Editing a minibinder against a gamma-butyrobetaine hydroxylase-like domain

A tryptophan on a target helix lay beside an exposed strand edge at this site on a gamma-butyrobetaine hydroxylase-like N-terminal domain-containing protein from Burkholderiales. All structures and binding outcomes here came from computer prediction, and none was measured.

Target sequence: MPSPTPRTDWPQAIVLHKLSRVLELTYADGNQYLLPFELMRVFSPSAEVRGHGPGQETLQTGKRLVEIDSVMQVGNYAIQPHFSDGHDSGIYSWDYLHFLGQNQESLWADYLNRLQAAGADRDAPMPEATSNAHHCSSH

Starting binder, 65 residues: MEEKSYIVFIIYDGDHISLEIYDENGNLILEYYGEINEESKKEVKKKVEELKKKGVKRVIEIIIR

Folding the sequences together gives this model.
Amino acid sequence: MPSPTPRTDWPQAIVLHKLSRVLELTYADGNQYLLPFELMRVFSPSAEVRGHGPGQETLQTGKRLVEIDSVMQVGNYAIQPHFSDGHDSGIYSWDYLHFLGQNQESLWADYLNRLQAAGADRDAPMPEATSNAHHCSSH
Amino acid sequence: MEEKSYIVFIIYDGDHISLEIYDENGNLILEYYGEINEESKKEVKKKVEELKKKGVKRVIEIIIR
């Protein structure tokens, strides 16, 4: 059945801009979103960041200059970035990428509010526990 | 009318271009890999257009810069 609305179930293009640390998403409806790597990292859908539900998220800091070293496709439904801080457990589905794009401004405002409420510094280093997981699979 | 649920990735990474085709279950059906030049871009474009004629609608370009 034809639809009068351009499909947005998946992006037409994903451009990883390593120097500017921005992921560019382009959709059939003409919308284009520029997602800072930091935004993606602090809203990673991984259990490490998201926890087991609302209110259980781990506030991410020190990610202003995070890079994405590589990106893997996950089947037909997602990408899996490898961030320069060793975080690679986030599976970004097409739906989640679109959600980040559509809600970028409100998500960033929520993040800044969380920092303020916690008295946290956006640039503070994270506790050591998350760095150990990065090296578990090496020879 | 039923639509094929295949997904096609066109991946530009450094000096190389890849074409990867997955079925609705996430199985890799076809893969092409080569250096980026006018010949390989033209060949990839031709293959993608052939797939679109067969009903494939999900085509995603990934560009690493």
């Amino acid at each position: 059945m034809p639809s009068p609305t351009p499909r947005t179930d998946w992006p037409q293009a994903i451009v990883l801009h390593k120097l500017s640390r921005v992921l560019e998403l382009t959709y059939a409806d003409g919308n284009q979103y520029l997602l800072p790597f930091e935004l993606m990292r602090v809203f990673s859908p991984s259990a490490e960041v998201r926890g087991h539900g609302p209110g259980q998220e781990t506030l991410q800091t020190g990610k202003r200059l995070v890079e994405i070293d590589s990106v893997m496709q996950v089947g037909n439904y997602a990408i899996q970035p490898h961030f320069s801080d060793g975080h690679d457990s986030g599976i970004y589905s097409w739906d989640y990428l679109h959600f980040l794009g559509q809600n970028q401004e409100s998500l960033w405002a929520d993040y800044l509010n969380r920092l303020q409420a916690a008295g946290a510094d956006r640039d503070a280093p994270m506790p050591e526990a998350t760095s150990n997981a990065h090296h578990c699979s090496s020879h | 009318m039923e639509e094929k649920s295949y997904i096609v990735f066109i991946i530009y990474d450094g000096d190389h271009i890849s074409l990867e085709i997955y079925d609705e279950n996430g199985n890799l059906i076809l893969e092409y890999y080569g250096e980026i030049n006018e010949e390989s871009k033209k060949e990839v474009k031709k293959k993608v257009e052939e797939l679109k004629k067969k009903g494939v609608k999900r085509v995603i370009e990934i560009i690493i810069r």

That tryptophan, the target's Trp94, met binder residues Ile7, Phe9 and Ile60. The binder's last strand paired with the target from Gln12 to Lys18. Each variant was made from the current lead, initially the starting binder, and compared with it.

The first variant had arginine in place of Lys42, arginine in place of Ile60 and glutamine in place of Arg65. Lys42, on the helix, had no steady contact; Ile60 had packed against target Trp10, Ile14 and Trp94, and Arg65 had paired with the target strand. It ranked far lower. No reliable pose emerged, perhaps because a charge had entered a hydrophobic cluster.

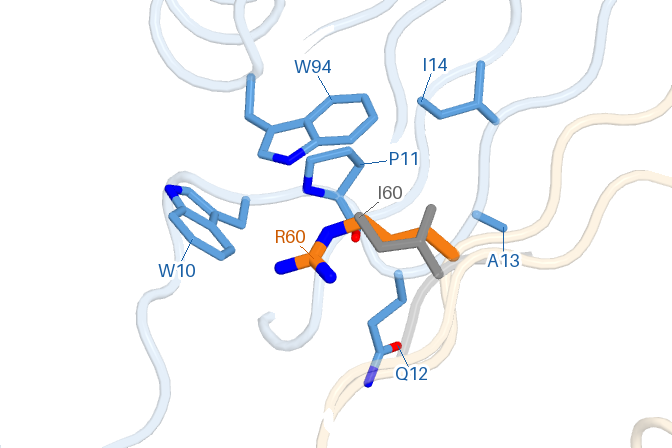
Arginine in place of Ile60 near target Trp10, Ile14 and Trp94, with the old side chain gray, the new one orange and target residues blue. These views use one predicted model apiece and draw its polar contacts as dashes; the text follows the consensus of the predictions, so the two can differ.

Next came phenylalanine in place of Glu61, threonine in place of Ile62 and glutamate in place of Arg65. Glu61 had hydrogen-bonded backbone to backbone with target Gln12 and Ile14, Ile62 had touched Gln73, and Arg65 had paired with Leu16 and Lys18. Predicted binding was much worse. The binder found no dependable placement, and any of these strand edits could have disturbed the pairing.

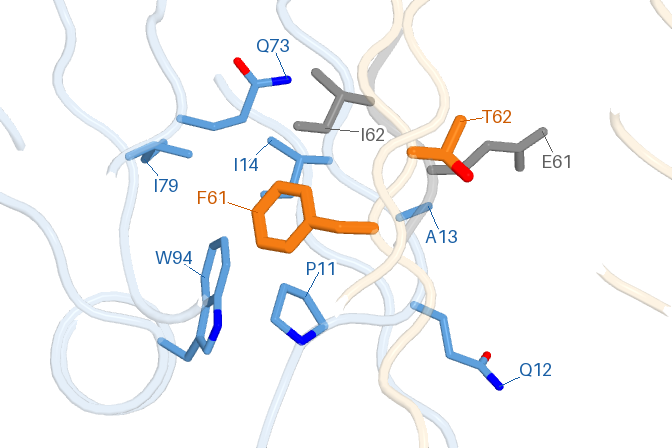
Phenylalanine at 61 and threonine at 62, overlaid on the earlier pose near target Gln12, Ile14 and Gln73.

Leucine in place of Glu24 and of Glu61 accompanied glycine in place of Ile63. Glu24 had made a backbone hydrogen bond to target Asn76, while Glu61 and Ile63 had paired with the target strand and rested on Ala13 and Val15, respectively. The edits were expected to reduce affinity sharply. The pose was uncertain; glycine, flexible and lacking a side chain, may have loosened the strand.

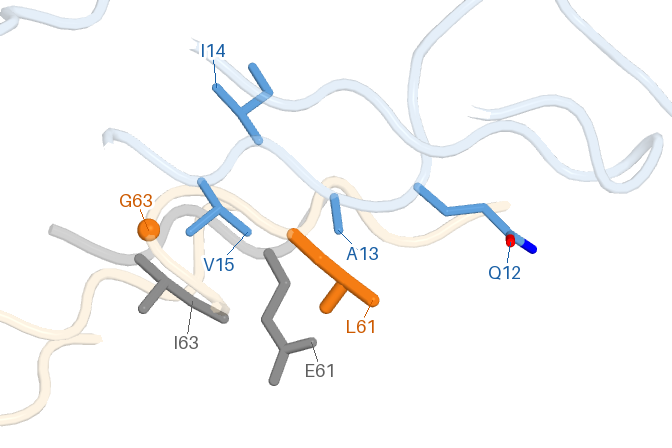
Leucine at 61 and glycine at 63, overlaid on the earlier pose beside target Ala13 and Val15.

Another variant carried aspartate in place of Asn25, a loop residue without steady contact, and proline in place of Ile62, which had touched target Gln73. It ranked far below the current lead, with no credible pose. Proline lacks a backbone NH and fits strands poorly, making it the likelier cause.

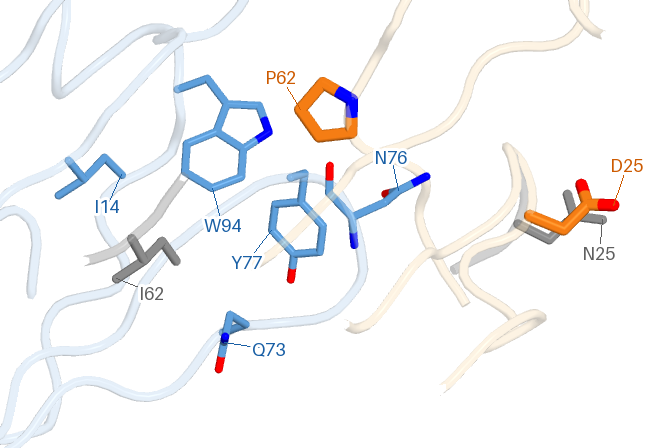
Proline at 62 and aspartate at 25, overlaid on the earlier pose with target Ile14, Gln73 and Asn76.

Glutamate in place of Phe9 was combined with glutamine in place of Glu20. Phe9 had packed on target Gln73 and Trp94, and Glu20 had grazed Gln73. The pair was predicted to impair binding. Glu9 only brushed target Val71 and Gln20 had no steady partner, suggesting that the ring's cover of Trp94 was missed.

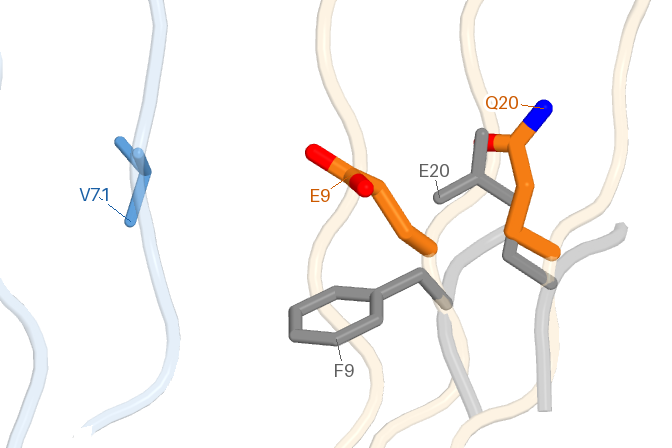
Glutamate at 9 and glutamine at 20 with target Val71, the old binder overlaid on the new pose.

The last strand then received serine in place of Ile60, leucine in place of Glu61 and histidine in place of Arg65. Ile60 had sat between the target's tryptophans, and the other two had paired with its strand. This variant was predicted to bind far worse and could not be placed reliably. Serine, like arginine earlier, probably could not supply isoleucine's hydrophobic packing.

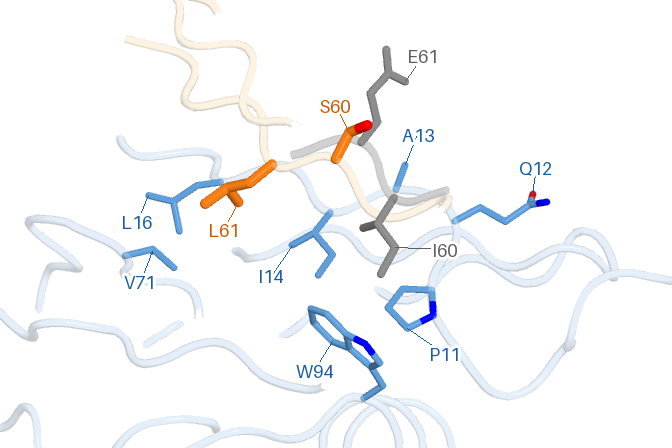
Serine at 60 and leucine at 61 near target Ala13, Ile14 and Trp94.

Serine in place of Glu24 and of Ile62 came with lysine in place of Arg58. These residues had touched target Asn76, Gln73 and Trp10, respectively. The ranking fell steeply, and no trustworthy pose remained. Losing Ile62 was a feature shared with two earlier variants, hinting that this strand needed its branched hydrocarbon.

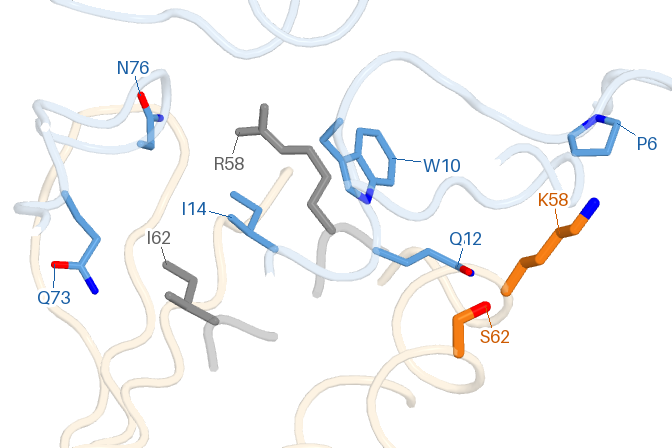
Lysine at 58 and serine at 62, overlaid on the earlier pose near target Trp10, Ile14 and Gln73.

The following variant had glutamate in place of Arg58, which had lain against target Trp10, and isoleucine in place of Val59, which had skimmed Trp10, Pro11 and Gln12. It was expected to reduce affinity. Glu58 packed on target Arg7 and Trp10, Ile59 grazed Gln12, and binder Ile60 lost Trp10. A positive side chain may have suited that aromatic ring better.

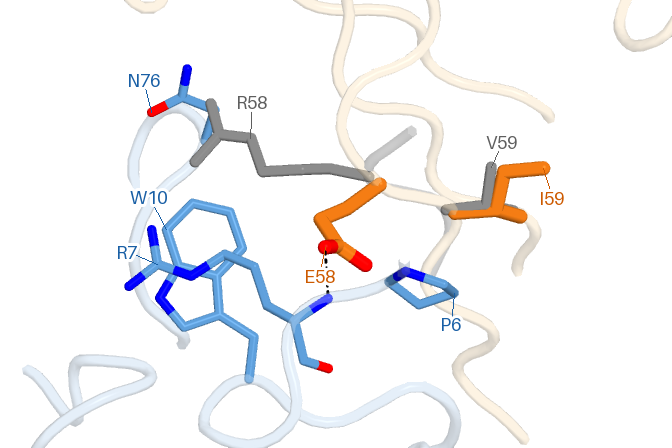
Glutamate at 58 and isoleucine at 59 with target Arg7 and Trp10.

Histidine in place of Ile11 was tried with asparagine in place of Tyr22; the old residues had only brushed target Gln73 and Gly75, respectively. The variant ranked about level with the current lead, which stayed. His11 had no steady contact and Asn22 grazed target Asn76. Both positions had seemingly contributed little, though the contacts did not explain why binder Phe9 could lose Trp94 without cost.

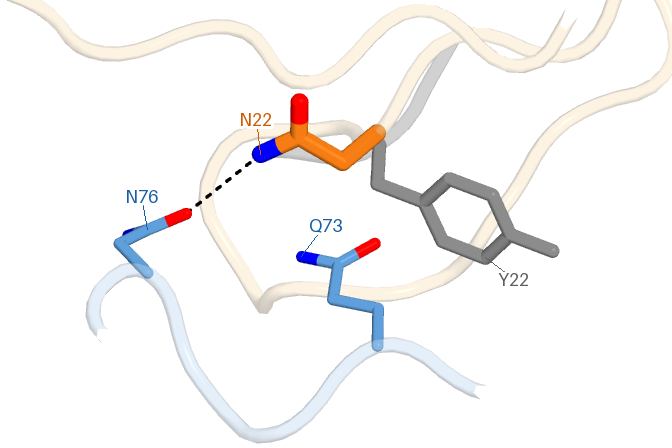
Asparagine at 22 near target Gln73 and Asn76, the old binder overlaid on the new pose.

Aspartate in place of Ile7 went with phenylalanine in place of Tyr22. Ile7 had packed on target Asn76 and Trp94, while Tyr22 had scarcely reached Gly75. The variant was predicted to bind better and became the current lead. Asp7 hydrogen-bonded to Asn76, and Phe22 settled on Gly75 and Asn76. Binder Phe9 also gained Asn76, and Glu20 bonded to target Gln73. The loop apparently suited a polar partner beside a nonpolar cover, though neither edit was tested alone.

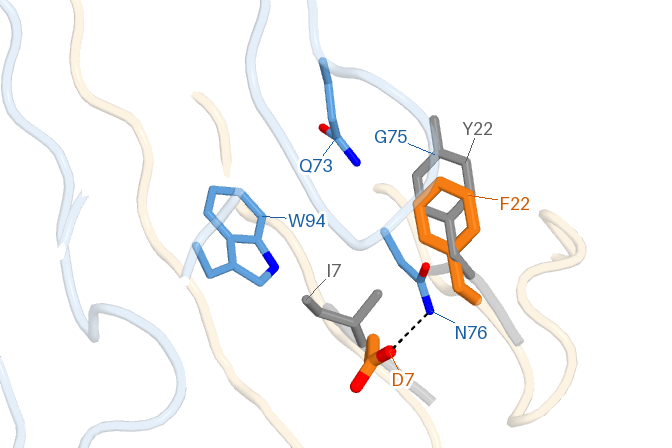
Phenylalanine at 22 and aspartate at 7 around target Gly75, Asn76 and Trp94.

Onto that design went asparagine in place of Glu20, arginine in place of Glu61 and glutamine in place of Arg65. Glu20 had bonded to target Gln73, and the others had paired with the target strand over Ala13 and Val15. Together they were expected to enhance affinity, and all were carried forward. Those contacts persisted, and Gln65 added a hydrogen bond to target His17, a plausible source of the gain. Its presence in the first variant was therefore probably not the trouble there.

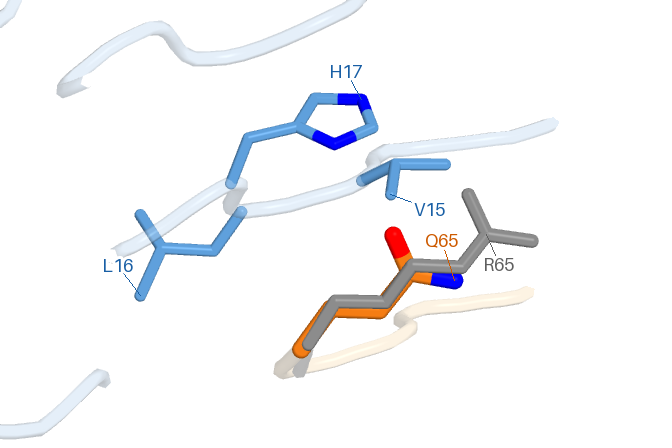
Glutamine at 65 beside target Val15, Leu16 and His17.

Valine in place of Arg58 was paired with phenylalanine in place of Arg61. Arg58 had packed on target Trp10 and by now bonded to the Asn76 backbone; Arg61 had paired with Gln12 and Ile14. The variant ranked much lower. The pose shifted: Val58 barely reached Trp10, Phe61 packed on target Ile14, Leu16 and Val71, and binder Ile60 left both tryptophans. The ring may have sought hydrophobic surface at the expense of strand pairing.

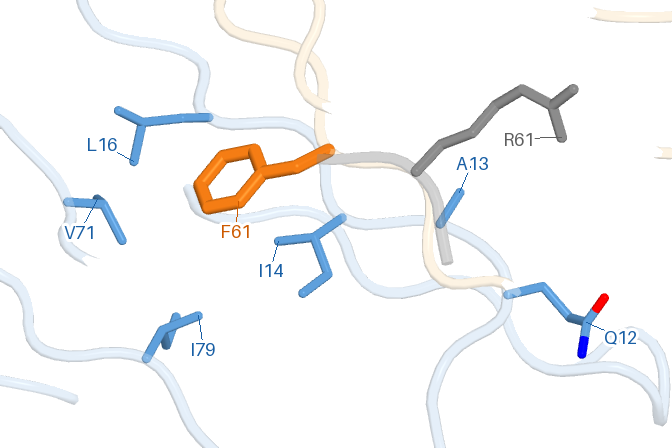
Phenylalanine at 61 with target Ile14, Leu16 and Val71.

Serine in place of Asn20, threonine in place of Phe22 and histidine in place of Arg61 followed. The old residues had, in turn, bonded to target Gln73, covered Gly75 and Asn76, and paired with the target strand. The set was predicted to impair binding. His61 kept the pairing, but Ser20 merely grazed Gln73 and Thr22 held only Asn76, so the smaller side chains probably fell short of their partners.

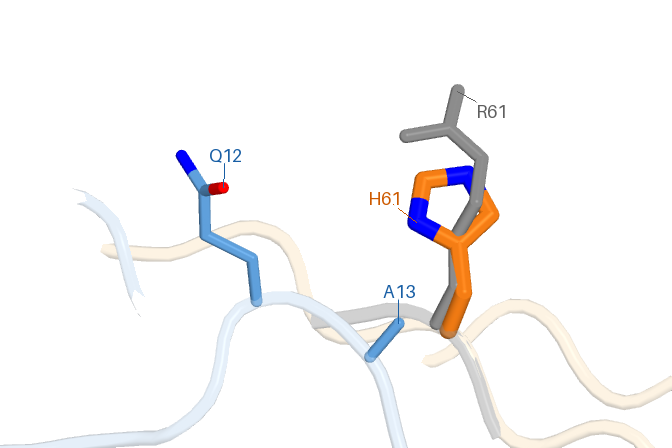
Histidine at 61 beside target Gln12 and Ala13.

Isoleucine in place of Phe22 was joined by proline in place of Glu24 and lysine in place of Arg58. Phe22 had covered target Gly75 and Asn76, Glu24 no longer had a steady contact, and Arg58 had bridged Trp10 and the Asn76 backbone. This variant ranked higher and became the current lead. Ile22 and Lys58 preserved those contacts, Pro24 made no steady one, and binder Lys57 regained Trp10. The contacts explained little, although proline may have stiffened its loop.

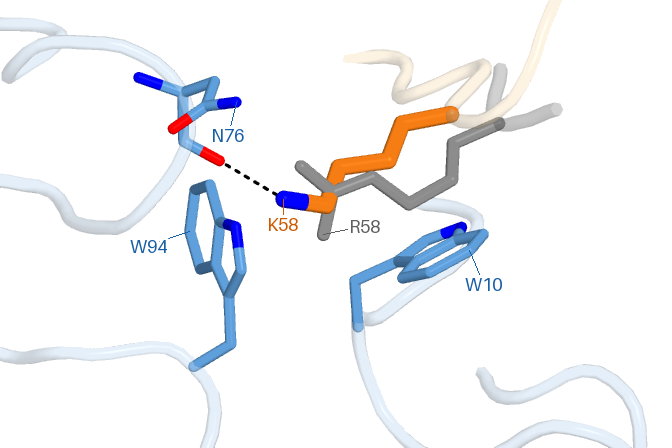
Lysine at 58 near target Trp10, Asn76 and Trp94.

Then came leucine in place of Asp7, tryptophan in place of Lys57 and methionine in place of Arg61. Asp7 had bonded to target Asn76, Lys57 had rested on Trp10, and Arg61 had paired with Gln12 and Ile14. A large drop in affinity was expected. Leu7 packed on Asn76 and Trp94 without the hydrogen bond, Trp57 hardly met Trp10, and Met61 lost the Gln12 pairing. Binder Asn20 also lost its bond to Gln73. Added hydrophobicity seemingly could not replace these polar links.

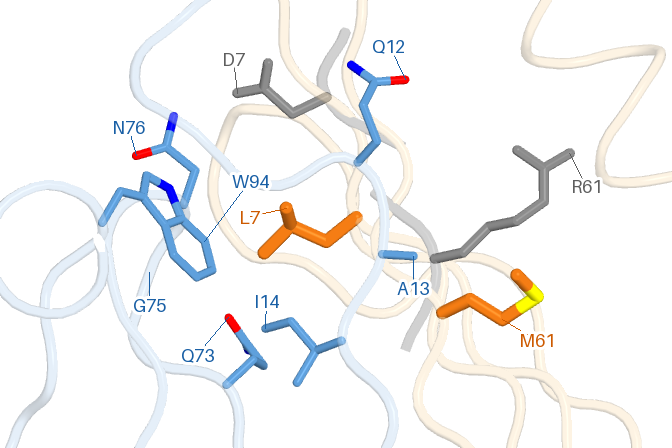
Methionine at 61 and leucine at 7 with target Gln12, Ile14, Asn76 and Trp94.

Glycine in place of Lys58 came with lysine in place of Ile62 and asparagine in place of Ile63. Lys58 had held target Trp10 and Asn76, Ile62 now packed on Ile14, and Ile63 had paired with the target strand over Val15. The variant was predicted to bind much worse, without a reliable pose. Removing strand-favoring isoleucines probably undermined both pairing and packing.

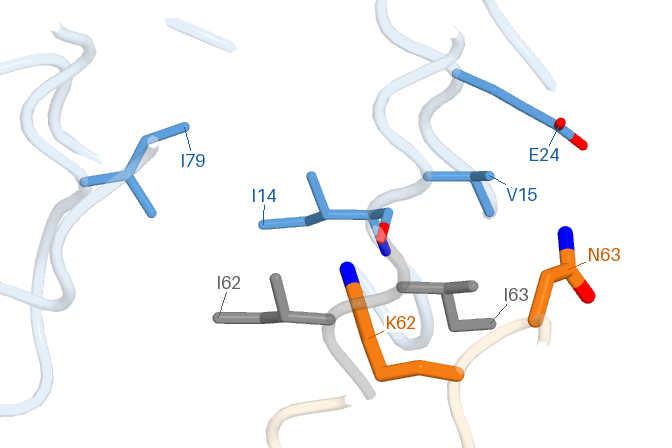
Asparagine at 63 and lysine at 62, overlaid on the earlier pose near target Ile14 and Val15.

The best design carried Asp7, Asn20, Ile22, Pro24, Lys58, Arg61 and Gln65. It ranked far higher than the start, and its interface was predicted with confidence.

Final sequence: MEEKSYDVFIIYDGDHISLNIIDPNGNLILEYYGEINEESKKEVKKKVEELKKKGVKKVIRIIIQ

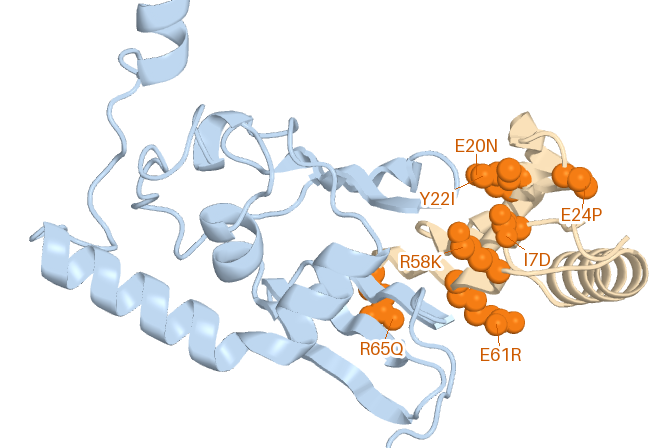
The final complex, with the target pale blue, the binder pale orange and side chains that differ from the start as orange spheres.

The predictions favored a binder strand paired with target Gln12 to Lys18, with isoleucines at 60, 62 and 63 against the tryptophans, Ile14 and Val15, respectively. They favored a long, charged residue at binder position 61, glutamine at 65 for target His17, and lysine or arginine at 58 for Trp10. Around the target's Gln73, Gly75 and Asn76, they preferred hydrogen-bonding residues at 7 and 20 and a nonpolar one at 22, with Phe9 also reaching Trp94. Although edits were always tested in groups, the predictions argued against polar residues, glycine or proline replacing those isoleucines, hydrophobic residues at 61, and a negative charge at 9 or 58.